Interface replacements in a nanobody against an endonuclease

An arginine projects from one strand of the target endonuclease, near two more basic side chains and a patch of hydrophobic ones. This is the site the nanobody covers. All structures here, and every gain, loss or tie in binding, are computed rather than measured.

Target sequence: MGAVSTSLIEEARTIFSNLGYEVTDDGEELRAERKWRTVHVTTADPEQAATHGQLRCFVARAERAAEVRQRLLAAEPEYDWAVVSVDDDDYRVLHPDADVLPAP

Starting nanobody: EVQLVESGGGLVQAGGSLRLFCAASGFTSNHYISAWLRQAPGKRREWVADIFAGGTTNYADSVKDRFTISRDNAKNTVSLQMNSLKPEDTAIYFCARFLLNVVLLGLEDNEDLFYWGQGTQVTVSS

Backbone model:
Amino acid sequence: MGAVSTSLIEEARTIFSNLGYEVTDDGEELRAERKWRTVHVTTADPEQAATHGQLRCFVARAERAAEVRQRLLAAEPEYDWAVVSVDDDDYRVLHPDADVLPAP
Amino acid sequence: EVQLVESGGGLVQAGGSLRLFCAASGFTSNHYISAWLRQAPGKRREWVADIFAGGTTNYADSVKDRFTISRDNAKNTVSLQMNSLKPEDTAIYFCARFLLNVVLLGLEDNEDLFYWGQGTQVTVSS
Repeated sequence: MGAVSTSLIEEARTIFSNLGYEVTDDGEELRAERKWRTVHVTTADPEQAATHGQLRCFVARAERAAEVRQRLLAAEPEYDWAVVSVDDDDYRVLHPDADVLPAP
Repeated sequence: EVQLVESGGGLVQAGGSLRLFCAASGFTSNHYISAWLRQAPGKRREWVADIFAGGTTNYADSVKDRFTISRDNAKNTVSLQMNSLKPEDTAIYFCARFLLNVVLLGLEDNEDLFYWGQGTQVTVSS
């Protein structure tokens, strides 16, 4: 049961690593860097997560991803954000205005 | 449909300044990242600066502290103030827009995912 929550953060690490990011731990979050971009990656709920940085990605299981997106839309945070929706076989990126490209 | 149109290019002496403008029309969302890229003769197009929907700006090292990107959402325009121009800044400058997921998925090299302007020439003479 603890493996499920650990598994999500490790799935997030794998996703960003496969996309070419250098991923490091940053407290309870991940810090993903590629070229001149830094993405702060969290599995925390939006209300519990840190608010620093320019670009924040919220990783959630597919059954919760739409709820997380709606909470972010309502919160209107100062940073740019996306939600990564994870299920067994792949992931999708949810954005305020658009669905997203499938995983490579 | 959607269109990006650059203006403000021209000939300027080294040390001078120019301001480029990019007018957008037909877009129904302001959640795009807006960017300036440039292409010098015989070289690949390179990223110059971008501005995220939330207002954060980023610059290539070669133009940092000399160029400033800004956005006017009411006029749906993005501009690039270029100061202390050098001959190596000579290029065609392109305005582009793309969604945040292009950045997140590491797909910035796939320029088919961008909306592009036609470009405006900047020539810096010594």

Numbering runs sequentially along each chain, with no antibody scheme. Each mutant is made from, and compared with, the best design so far, called the parent.

The first mutant combines H31Y and I33V in CDR1. Binder H31 rests against target P96 and D97 and hydrogen-bonds to the latter, while I33 has no steady contact. The pair likely favors complex formation, and becomes the parent. Y31 gives up the hydrogen bond but extends its packing to target H95, and binder N101 picks up target L101. The larger ring may cover this loop better, though its contribution cannot be separated from that of V33.

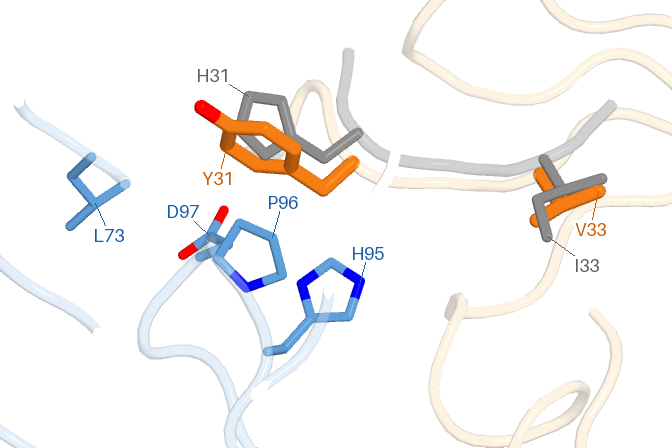
H31Y and I33V with target H95, P96 and D97, showing old side chains in gray, new ones in orange and target residues in blue. These views use one predicted model apiece and draw its polar contacts as dashes; a bond that most other predictions lack is treated as absent in the text.

F52Y adds a hydroxyl to a CDR2 ring lying against target R37 and D80. With F52Y, the nanobody likely ranks above the parent as a binder, and the replacement is kept. Y52 hydrogen-bonds to R37 and packs against target L55 and D80. Elsewhere, binder V103 gains a backbone hydrogen bond to target R34, and binder L105 leaves target Y91. Tyrosine seems to suit this spot by preserving the ring while offering the arginine a polar partner.

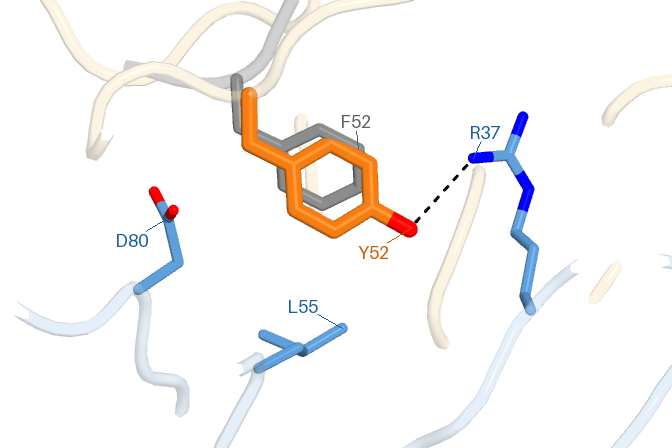
F52Y with target R37, L55 and D80.

E108Q removes the charge from a CDR3 glutamate that forms salt bridges with target R34 and R37. The E108Q variant probably binds much less strongly, so the parent stays. Q108 only grazes the two arginines, and binder V103 loses its backbone bond to R34. Since glutamine is nearly the same size, the missing charge is the likely cause.

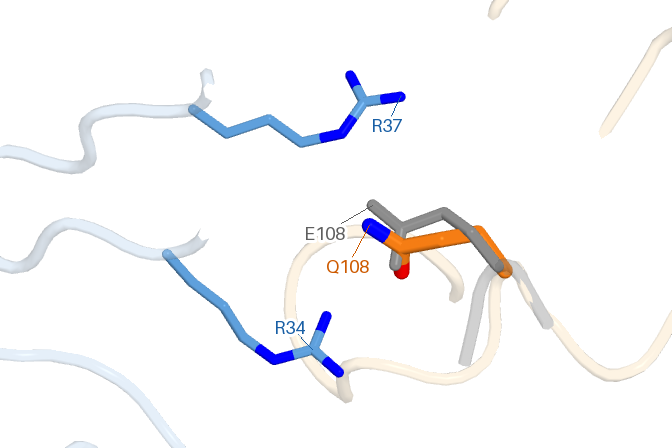
E108Q with target R34 and R37.

D50W puts a large aromatic group in place of the CDR2 aspartate that pairs with target R37. With D50W, predicted binding weakens sharply, and the mutant is dropped. W50 packs against target W36, but the salt bridge is gone, along with the bond from binder Y52 to R37 and the contact of binder N58 with W36. The backbone of binder V103 switches from target R34 to R37. Aromatic packing apparently cannot repay the disruption around that arginine.

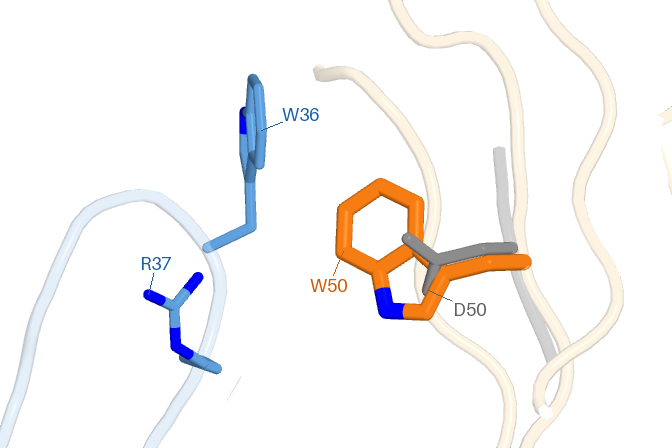
D50W with target W36 and R37.

L104N changes a CDR3 leucine that sits among target F16, V39, C57 and V93, its backbone hydrogen-bonded to target Y21. The replacement likely disfavors complex formation by a wide margin, and L104 is retained. The mutant cannot be placed reliably on the target, so its contacts are unknown. A polar amide is presumably costly to bury in this hydrophobic pocket.

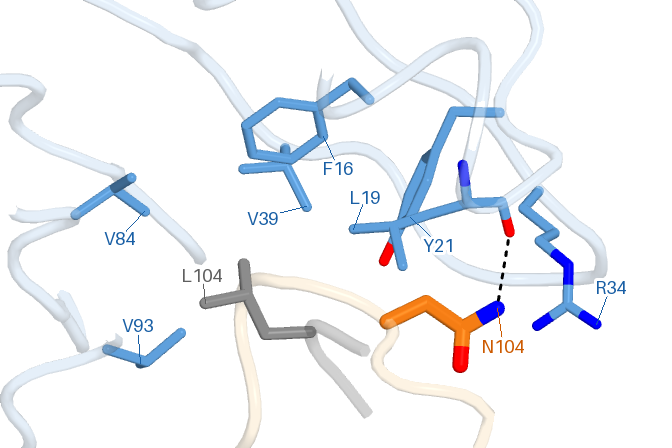
L104N with target F16, Y21, V39 and V93.

Y31K, N101S and Y115D come together. Binder Y31 lies along target H95, P96 and D97; in CDR3, N101 touches target V93 and P96, and Y115 has no steady partner. With these replacements, the nanobody likely outranks the parent as a binder, and all three carry forward. K31 keeps only P96, S101 brushes target V93 and the nearby loop, and D115 also lacks a steady contact. Binder L113 gains target P102. These mostly lighter contacts do not explain the improvement, and this mutant alone cannot assign the credit.

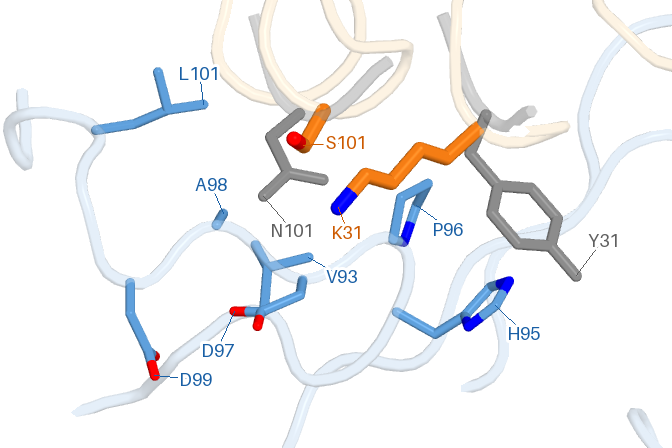
N101S and Y31K with target V93, H95, P96, D97 and L101.

Next are A53V and N58L in CDR2, with L99Y in CDR3. Binder A53 just reaches target D80, N58 leans on target W36, and L99 meets target L101. This variant probably binds far less strongly, and is set aside. V53 gains a backbone hydrogen bond to D80 and L58 adds target Q54, but Y99 hardly reaches L101, and binder V103 loses its bond to target R34. Those losses may outweigh the gains, though no single replacement can be blamed.

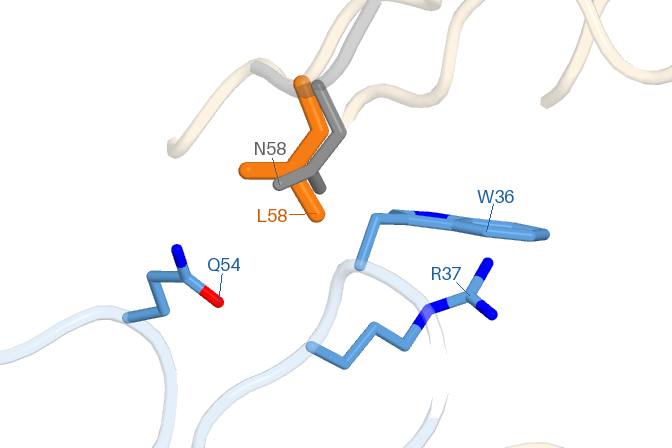
N58L with target W36, R37 and Q54.

Y52R replaces the binder tyrosine that hydrogen-bonds to target R37 and lies against target D80. With Y52R, binding is expected to weaken greatly, so Y52 remains. No dependable bound arrangement emerges. Although an arginine might pair with D80, it removes the ring and puts a positive charge beside R37, which plausibly repels it.

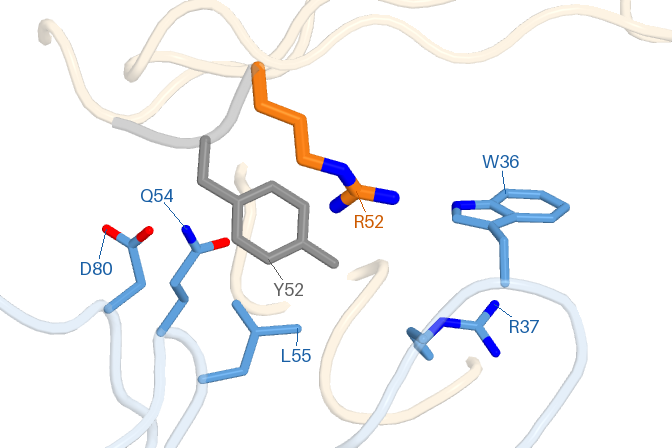
Y52R with target R37, L55 and D80.

S101T adds a methyl group to the binder serine that lightly touches target V93, P96, D97, A98 and L101. S101T likely leaves complex formation about unchanged, and the parent keeps its serine. T101 packs against V93 and A98 and hydrogen-bonds to the backbone of P96. There seems to be room for either small hydroxyl side chain, but the closer contacts bring no clear predicted benefit.

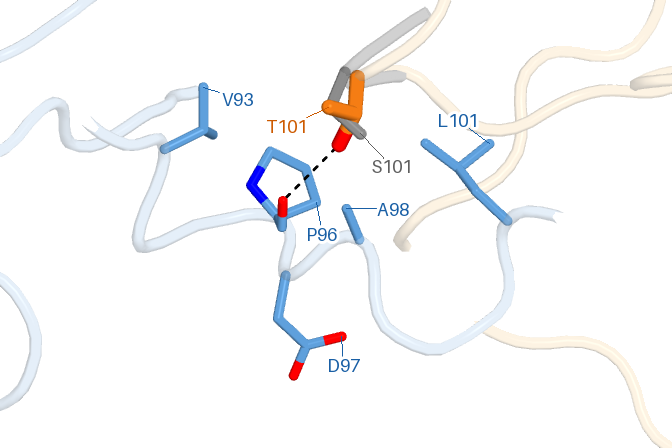
S101T with target V93, P96, D97, A98 and L101.

G54N, T56V and L99P span CDR2 and CDR3. The backbone of binder G54 hydrogen-bonds to target D80, binder T56 packs against target Q54 and bonds to its backbone, and binder L99 contacts target L101. With these replacements, the nanobody likely ranks far below the parent as a binder, and none is kept. N54 retains the D80 bond and adds one to the Q54 backbone, while V56 keeps only its packing. P99 has no steady contact, binder V102 and L113 both leave target L101, and binder Y52 leaves D80. Proline may reshape CDR3, but the CDR2 changes could also contribute.

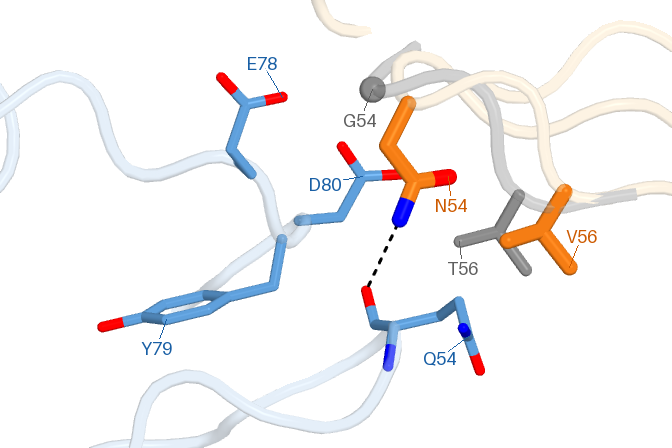
G54N and T56V with target Q54, E78, Y79 and D80.

L104M and G106W both fall in CDR3, where L104 fills the pocket of target F16, V39, C57 and V93, and G106 skims target R34. The double variant probably binds much more weakly, leaving the parent in place. Its position on the target is too uncertain to read contacts. Methionine may fit the pocket poorly, or tryptophan may crowd the loop; the two effects are not separated.

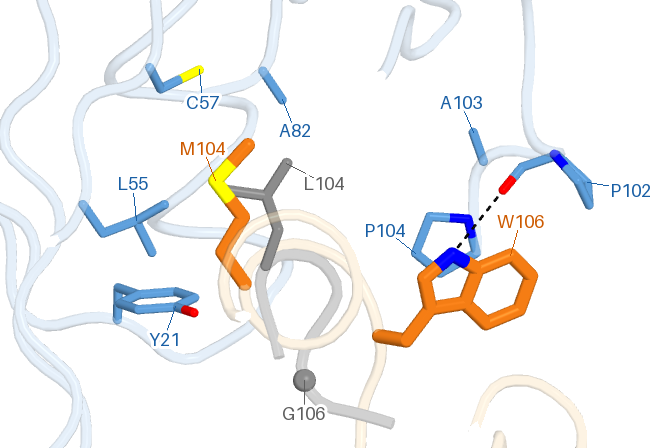
L104M and G106W with target Y21, L55, C57, A82 and P104.

F98D swaps a CDR3 phenylalanine, in only marginal contact with target R37, for an acid. With F98D, modelled binding falls steeply, and F98 stays. The complex has no well-defined arrangement. Such a slight original contact does not account for the loss; the ring may instead support the conformation of CDR3.

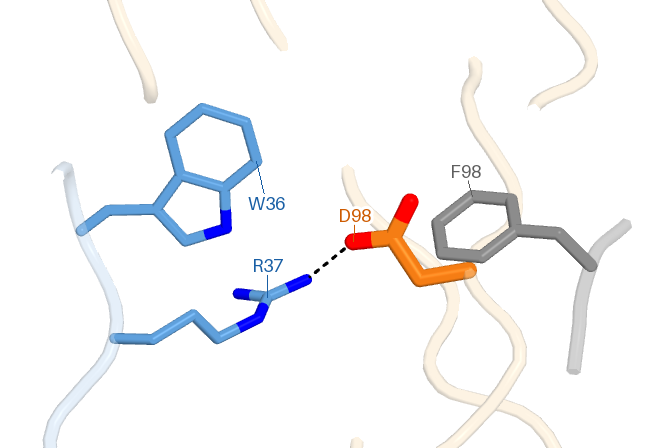
F98D with target W36 and R37.

D115Y restores the starting tyrosine at a binder position with no steady target contact. The reversal likely disfavors complex formation strongly, so D115 is retained. Y115 still has no steady partner, yet other contacts rearrange: binder V102 and L113 leave target L101, and binder L100 leaves target P96, while binder K31, L99 and S101 gain target D97, H95 and V93, respectively. This isolates a predicted benefit of aspartate in this parent, perhaps through loop shape or overall charge.

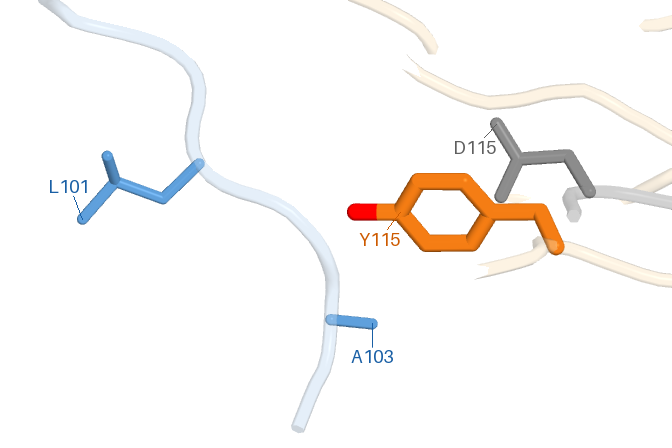
D115Y with target L101 and A103.

G54F and S101F introduce two rings. Binder G54 bonds through its backbone to target D80, and S101 rests lightly on target V93 and the loop around P96. With both, the nanobody likely ranks below the parent as a binder, and the pair is discarded. F54 keeps the backbone bond and packs along target E78, Y79 and D80. F101 meets target L101, while binder V102 and L113 lose it. The new CDR3 ring may displace existing packing, although either replacement could be responsible.

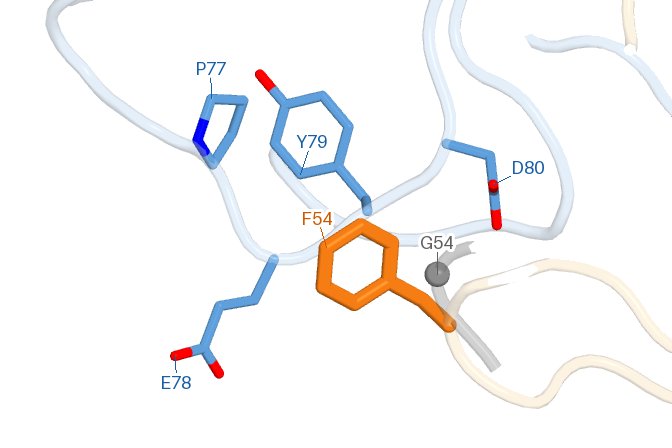
G54F with target P77, E78, Y79 and D80.

S101W and G106R enlarge two small CDR3 residues, the serine that brushes target V93 and its neighboring loop and the glycine at the edge of target R34. This variant probably binds far less strongly, and is not carried forward. The nanobody shifts on the target. W101 lodges among residues including target V39, L55, C57 and A82, and bonds to the backbone of target W81. R106 makes a backbone bond to R34 and touches target P104. Meanwhile, binder Y52 and G54 lose target D80, and binder N58 loses target W36. The new CDR3 packing appears to come at the expense of CDR2.

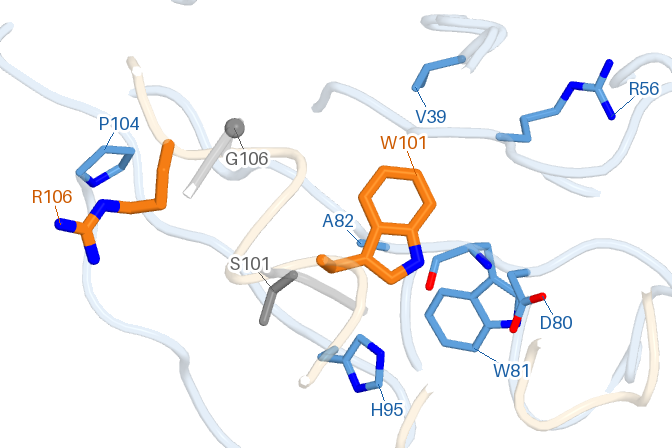
S101W and G106R with target V39, D80, W81, A82 and P104.

G106R alone replaces the same binder glycine, in faint contact with target R34. With G106R, computed binding weakens severely, and the parent stands. No trustworthy placement results. Repulsion from R34 is possible, but the mutant containing tryptophan here also fares badly, so limited space or a need for glycine's backbone freedom may be the broader reason.

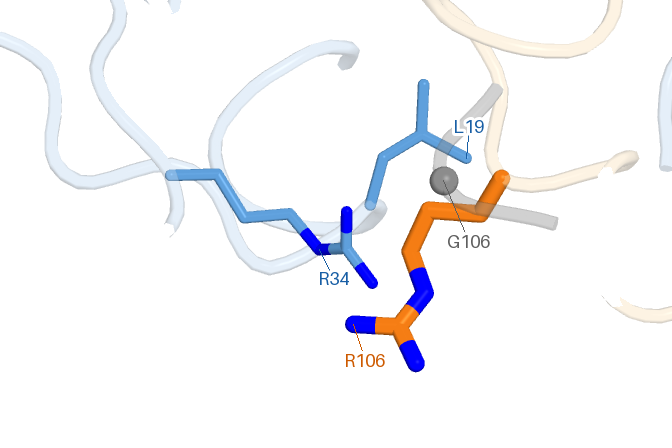
G106R with target L19 and R34.

The best design overall carries H31K, I33V, F52Y, N101S and Y115D. It is predicted to bind far better than the starting nanobody, with a confidently modelled interface.

Final sequence: EVQLVESGGGLVQAGGSLRLFCAASGFTSNKYVSAWLRQAPGKRREWVADIYAGGTTNYADSVKDRFTISRDNAKNTVSLQMNSLKPEDTAIYFCARFLLSVVLLGLEDNEDLFDWGQGTQVTVSS

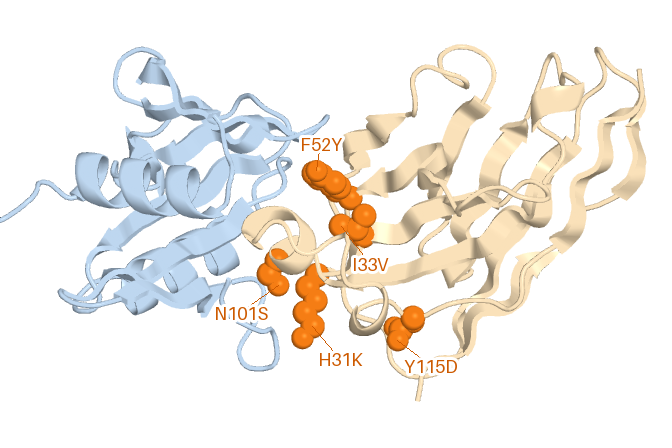
The final complex, with the target in pale blue, the binder in pale orange and side chains that differ from the start as orange spheres.

The predictions favor a binder that meets the target's basic patch with acids: D50 against target R37, and E108 against target R34 and R37. Binder D109 pairs with target K35, though it is not varied here. At binder position 52 they favor tyrosine, which both packs and hydrogen-bonds to R37, and at 104 a leucine for the pocket of target F16, V39, C57 and V93. Binder L99, V102 and L113 add hydrophobic packing around target L101, which several poorer mutants erode.

They also favor keeping binder F98, G106 and D115, despite little or no direct contact, and a small serine or threonine at binder position 101. The changes to avoid are removing the acids at 50 and 108, putting a polar side chain in the leucine pocket, and placing arginine beside the target's arginines. Bulky additions deserve caution too, since the mutants that gain packing this way often give up established contacts elsewhere.